User: The target is a bacterial DUF3240 domain-containing protein: MNKRIRLTIIFSAPDFPYQKVLDCLSPKLGQLFAGACCQPIDGIWSEDGEHEKIQYQAGQQEKGMKILLSVIPDKQEQAKQQIQAMLQALKVTLSMPIYWVHIEQEEVFAHHIKLQ
The starting minibinder is: SVFDGMSEDELADLAQELFEANGYEVDGAMAIHMPNGDVIFVVVPIEDDEEYSNAMHAMSIEGDVITLREYVFAESPDEEDEVVVIAVYDFSN

Folding the sequences together gives this model.
Amino acid sequence: MNKRIRLTIIFSAPDFPYQKVLDCLSPKLGQLFAGACCQPIDGIWSEDGEHEKIQYQAGQQEKGMKILLSVIPDKQEQAKQQIQAMLQALKVTLSMPIYWVHIEQEEVFAHHIKLQ
Amino acid sequence: SVFDGMSEDELADLAQELFEANGYEVDGAMAIHMPNGDVIFVVVPIEDDEEYSNAMHAMSIEGDVITLREYVFAESPDEEDEVVVIAVYDFSN
Repeated sequence: MNKRIRLTIIFSAPDFPYQKVLDCLSPKLGQLFAGACCQPIDGIWSEDGEHEKIQYQAGQQEKGMKILLSVIPDKQEQAKQQIQAMLQALKVTLSMPIYWVHIEQEEVFAHHIKLQ
Repeated sequence: SVFDGMSEDELADLAQELFEANGYEVDGAMAIHMPNGDVIFVVVPIEDDEEYSNAMHAMSIEGDVITLREYVFAESPDEEDEVVVIAVYDFSN
């Protein structure tokens, strides 16, 4: 069975402590998902809604992280809830002002090949 | 501490049981090891039967005391998060 749901998770915060975040998330990501890829990103965010002109003109940039992982289709909702819970926990214990998390999902056909 | 003999999996099970005893419907709990040395047990809401929430529910252990908390996250930088203590269980002596 090679059909998977790939999740792409992107989030940022001011003064983003990339290595601390990676060290915090990697044990749980490895435990819950057969693996994940993480990379640093530069995010450009605008606050939605009533303050759009001020926020858009500022063009705020924040460093952050992109996480790529795959799950079997039956687990995609559970995975999104687990990711949300992990990021909420990170926000609390590191006092990180993470306000928005971008999540994309897509169907993929994946294969793993052992290299000797 | 009275909890020193329990594994993280046993403590996560305890977190689920205690939140269920307080009226929450949960799909397990996860131990989260934070860089500052804290370990919290974050519950996962039931996937099929509940709307997603802007709140997190977590158990923490300090010595022989368990605290269950609800964290309600602010929607903007101009507001503050709210933390509500759901229950405290003191197992000392």
Where do they meet?

Expert: The binder's strands and loops lie against a mostly helical target surface, including Lys28 and the stretch from Gln78 to Thr93. All structures and outcomes here are computed, and none is backed by experiment.

User: Is A31Q+Y71L predicted to weaken binding?

Expert: Not weaker, just equivalent in the prediction, so neither edit is kept. On the binder's first strand, Gln31 retains alanine's hydrogen bond to target Lys28, which uses the backbone. On the fourth strand, Leu71 only grazes target Val92, where tyrosine packs, apparently at little cost.

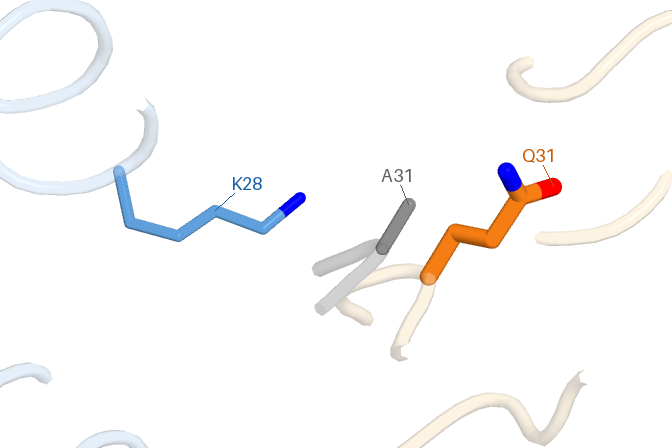
A31Q beside target Lys28, with the old side chain gray, the new one orange and target residues blue. Here and below, any dashes link polar atoms that lie close in one sampled model; the discussion ignores those that don't recur across predictions.

User: Does G28Q+H33E leave predicted binding intact?

Expert: Yes, and it improves it, making this variant the parent sequence. Neither first-strand position has a steady contact beforehand. Gln28 now hydrogen-bonds to target Gln82, while Glu33 just brushes target Cys24. Pairing two amides plausibly explains the gain, though the edits come together.

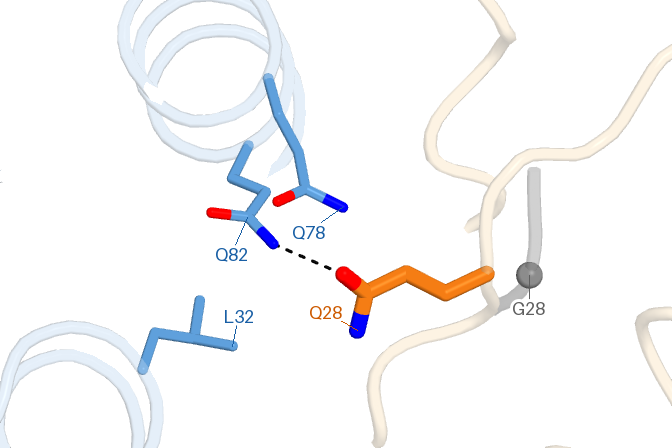
G28Q with target Leu32, Gln78 and Gln82.

User: Would swapping the parent sequence for E47Q+F73L improve the prediction?

Expert: No, it's a lateral change and is not kept. Both edits sit in binder loops. Gln47 turns a faint touch on target Gln81 into packing and a hydrogen bond. Leu73 keeps phenylalanine's contacts with target Gln88 and Lys91 but loses Val92. Gains and losses may cancel.

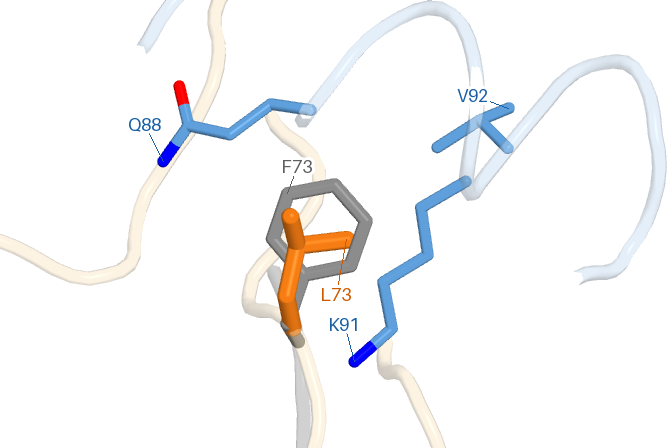
F73L with target Gln88, Lys91 and Val92.

User: With M56F+Y71I, does the modelled binder become less sticky?

Expert: Yes, far less sticky in the model, so the parent sequence stays. Beforehand, third-strand Met56 lies against target Gln88, Ala89 and Val92, and binder Tyr71 against Val92. The variant has no reliable placement, so there are no new contacts to read. Since leucine is tolerated at 71, a rigid ring replacing flexible methionine is the likelier problem, but isoleucine could contribute.

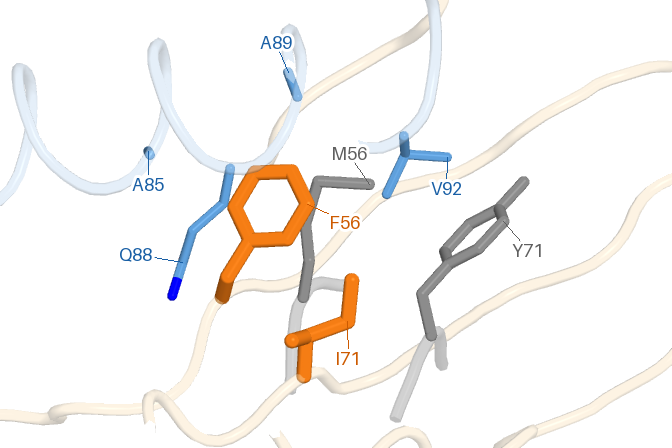
M56F+Y71I with target Ala85, Gln88, Ala89 and Val92.

User: Might M30I+A31G+V42P make a weaker binder in the prediction?

Expert: Yes, a weaker predicted binder, and it is dropped. The binder shifts. First-strand Ile30 meets target Gln81 instead of methionine's Lys28, Gln82, Ala85 and Met86, and Gly31 loses the bond to Lys28. Second-strand Pro42 adds target Gln84 to valine's Ala85 contact, but the hydrogen bonds from binder Asp27 and Gln28 disappear. Proline lacks the backbone NH used in strand pairing, so it may distort the sheet.

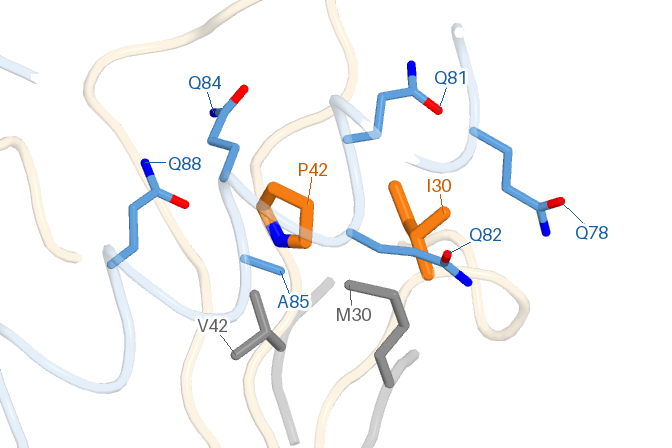
M30I and V42P, with the old binder laid onto the new pose, near target Gln81, Gln82, Gln84 and Ala85.

User: Does modelled binding survive A31G+A55T?

Expert: Yes, and it improves, giving a new parent sequence. Gly31 keeps the backbone bond to target Lys28 this time. Third-strand Thr55 makes a backbone hydrogen bond to target Gln88, which alanine only skims. Binder Glu8 also forms a salt bridge with Lys28, while binder Ile40 and Val42 gain packing. Threonine suits strands and may help seat the sheet, though neither edit is isolated.

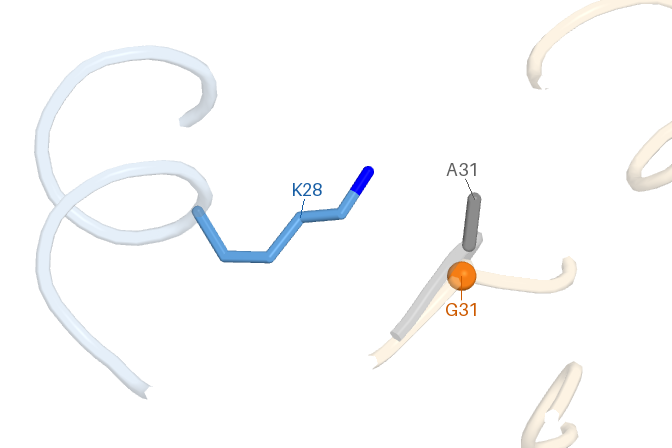
A31G beside target Lys28.

User: Would M30I+M34A give a better predicted hit?

Expert: Yes, a predicted improvement, and it becomes the parent sequence. Met30 at this point touches target Leu32 and Met86, whereas Ile30 packs against Lys28, Gln82 and Met86. Binder Ile32 also reaches Met86, although Gly31 loses its bond. Further along that strand, Ala34 gives up most of methionine's contact with target Thr93. Better nonpolar packing around Met86 may outweigh those losses. With M30I and A31G now both in improved variants, V42P looks the likelier cause of the earlier setback.

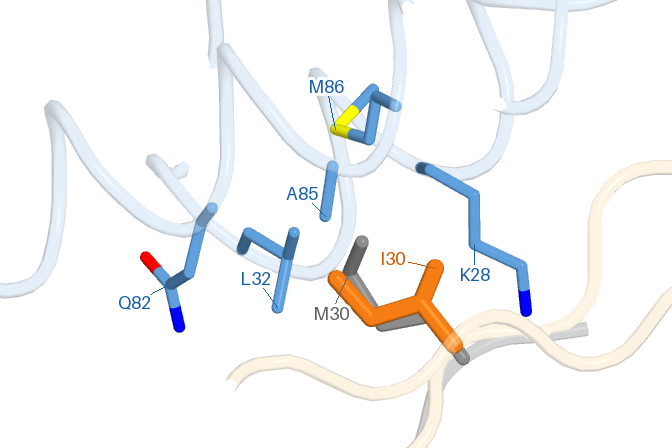
M30I with target Lys28, Leu32, Gln82, Ala85 and Met86.

User: Does V43A+P77A make the binder less sticky in the model?

Expert: No, it is modelled as equally sticky, and the parent sequence stands. Second-strand position 43 hardly reaches target Ala85 with either side chain, and loop residue Ala77 rests against target Tyr99 as proline does. Neither position seems to need its extra carbons.

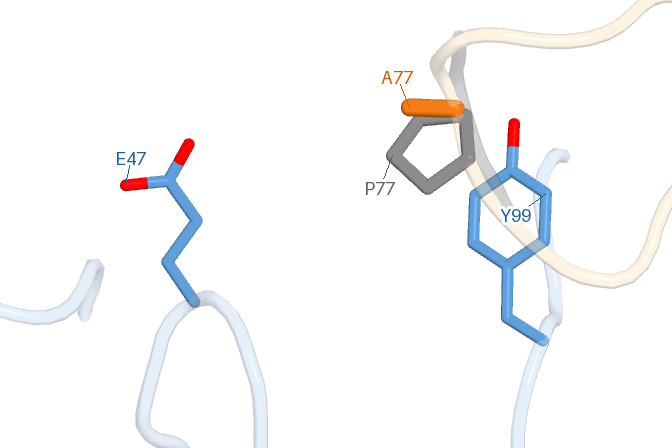
P77A with target Glu47 and Tyr99.

User: Can you tell me whether V44F+P77E weakens predicted binding?

Expert: Yes, it is predicted to be much weaker and is discarded. Second-strand Val44 fits against target Gln81 and Gln82, while Phe44 trades Gln82 for Ala85. Glu77 still meets target Tyr99. Binder Asp27 loses its bond to target Gln78, and binder Ile30 leaves Met86. The large ring may push this part of the sheet out of place, though the new charge at 77 could also matter.

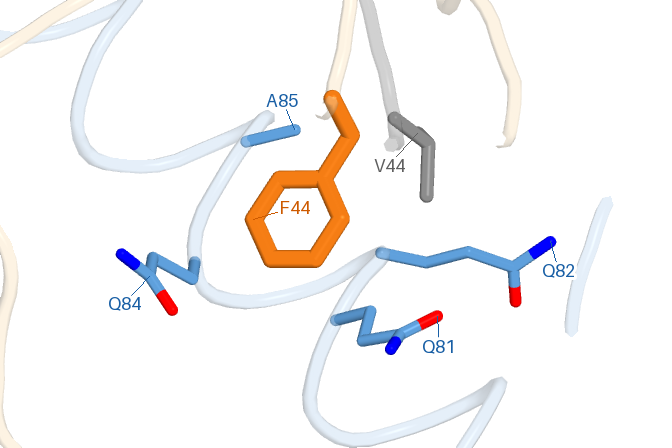
V44F with target Gln81, Gln82, Gln84 and Ala85.

User: Does I30F+I46R leave binding intact in the prediction?

Expert: Yes, predicted binding is essentially untouched, and the edits are not kept. Phe30 holds target Lys28 and Met86 and exchanges Gln82 for Leu32, so this spot seems to accept nonpolar side chains of different sizes. In a binder loop, Arg46 loses only isoleucine's marginal contact with target Gln81.

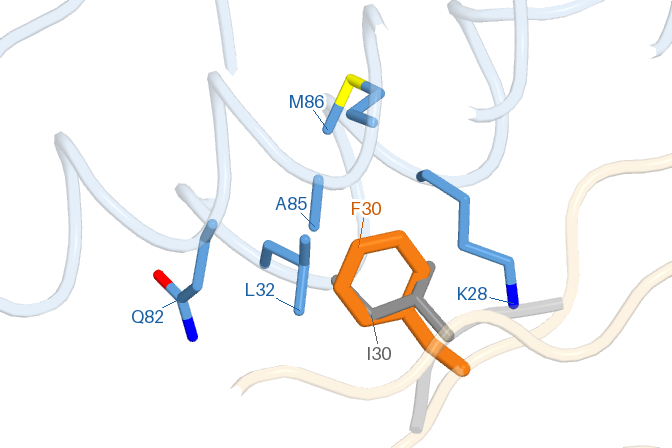
I30F with target Lys28, Leu32, Gln82 and Met86.

User: Would the prediction improve on switching to Q28W+F73Q+S76V?

Expert: No, it's a large predicted setback, so the parent sequence remains. Trp28 packs against target Gln81 and Gln82 but loses glutamine's hydrogen bond, and the neighboring bond from binder Asp27 goes too. Gln73 abandons target Gln88, Lys91 and Val92 for Tyr99. Loop position 76 only grazes Tyr99 either way. Bulk at a polar spot and polarity at a packing spot could both hurt.

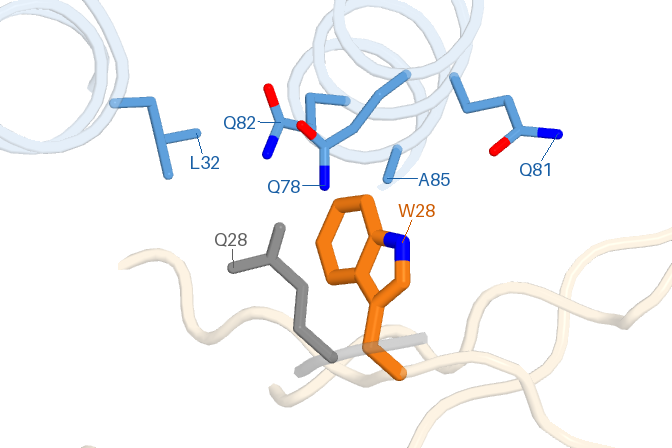
Q28W with target Gln78, Gln81, Gln82 and Ala85.

User: With D9S+N54T, is the binder expected to be less sticky?

Expert: Yes, less sticky as modelled, and it is set aside. In the binder's first helix, Ser9 loses aspartate's faint contact with target Gln31. Loop position 54 skims target Gln88 before and after. These small contact changes don't explain the decline.

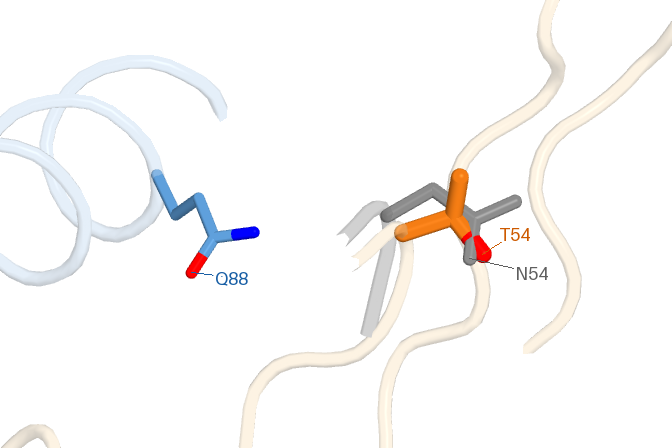
N54T beside target Gln88.

User: I wonder whether I40L+D48K+F73L makes a weaker predicted binder.

Expert: Not weaker; the prediction is stronger, in fact, and this becomes the parent sequence. Second-strand Leu40 keeps target Ala89 and Val92 but releases Thr93. Loop residue Lys48 loses aspartate's slight touch on target Gln81, and Leu73 again holds Gln88 and Lys91 without Val92. The contacts don't account for the gain, and no single edit can be credited.

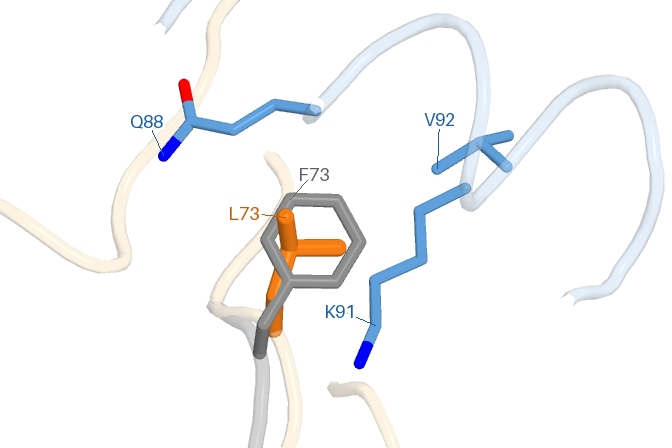
F73L with target Gln88, Lys91 and Val92.

User: Does computed binding hold up with E8S+M56G?

Expert: No, computed binding is badly impaired, and the variant is dropped. Ser8, in the first helix, cannot make glutamate's salt bridge to target Lys28. Gly56 merely brushes target Gln88, leaving methionine's packing on Ala89 and Val92 behind. Losing a charge pair and uncovering a nonpolar patch probably both cost something.

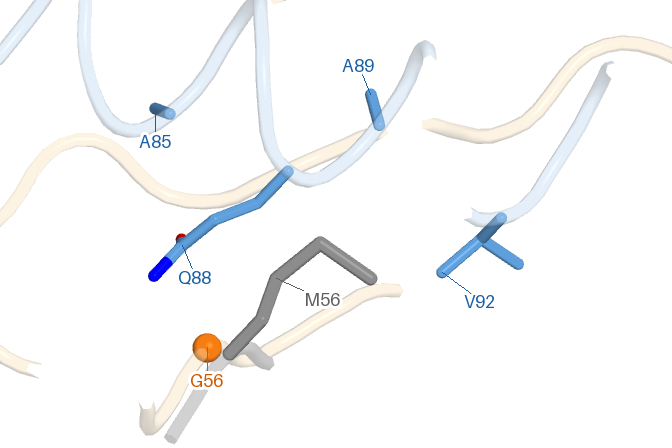
M56G with target Ala85, Gln88, Ala89 and Val92.

User: Would replacing the parent sequence with V42I+S53H improve the modelled hit?

Expert: No, it's a modelled setback and is not kept. Ile42 touches target Ala85 and Ala89, just as valine does. In a binder loop, His53 loses the backbone hydrogen bonds that serine makes to target Gln84 and Gln88. A larger side chain may keep that backbone from approaching, although crowding at 42 remains possible.

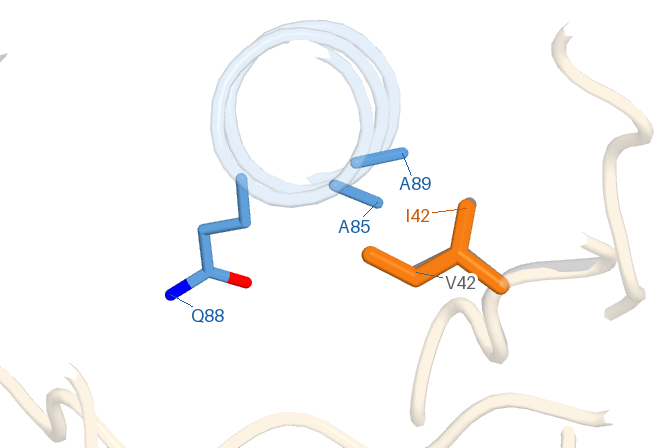
V42I with target Ala85, Gln88 and Ala89.

User: Does K48I+E51K reduce predicted stickiness?

Expert: No, predicted stickiness is about equal, so the parent sequence stays. Both edits are in a binder loop. Ile48 packs against target Gln81 where lysine has no steady partner, and position 51 has none with either charge. Extra contact at this polar edge seems to add little.

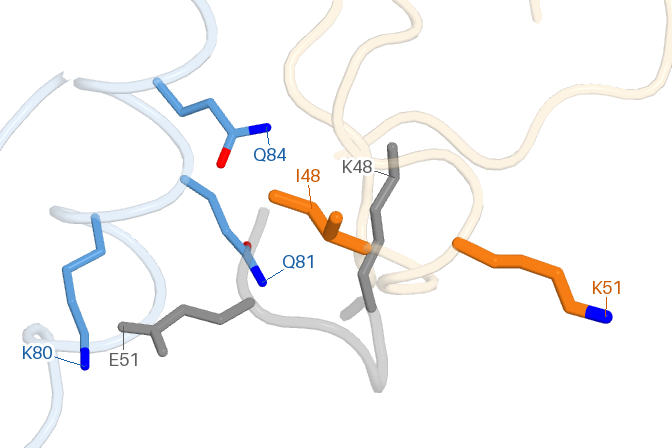
K48I+E51K with target Lys80, Gln81 and Gln84.

User: Which design comes out best overall?

Expert: The one carrying G28Q+H33E, A31G+A55T, M30I+M34A and I40L+D48K+F73L. It has a confidently modelled interface and is predicted to bind far better than the start.
Its sequence is: SVFDGMSEDELADLAQELFEANGYEVDQAIGIEAPNGDVLFVVVPIEKDEEYSNTMHAMSIEGDVITLREYVLAESPDEEDEVVVIAVYDFSN

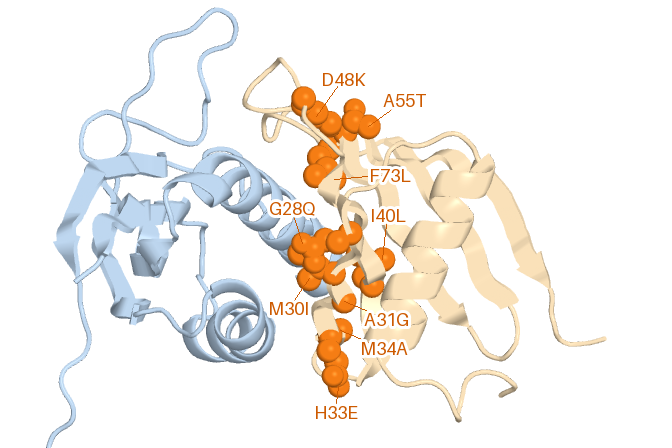
The whole final complex, with the target pale blue, the binder pale orange and side chains that differ from the start as orange spheres.

User: What does this target want from a binder?

Expert: The predictions favor a sheet with a nonpolar face and polar contacts around it. Binder Ile30 and Ile32 cover target Met86, with phenylalanine also tolerated at 30. Binder Leu40, Val42 and Met56 gather around target Ala85, Ala89 and Val92, and compact Val44 fits against Gln81 and Gln82. Binder position 73 suits leucine or phenylalanine against target Gln88 and Lys91.

Around that face, the favored arrangement has binder Glu8 pairing with target Lys28, Asp27 with Gln78, and Gln28 with Gln82. A small serine at binder position 53 accompanies backbone bonds to target Gln84 and Gln88.

The predictions disfavor variants with large rings at binder positions 28, 44 or 56, proline at 42, histidine at 53, glutamine at 73, or side chains cut back at 8 and 56. Each of these comes with other edits, so the individual blame is an inference.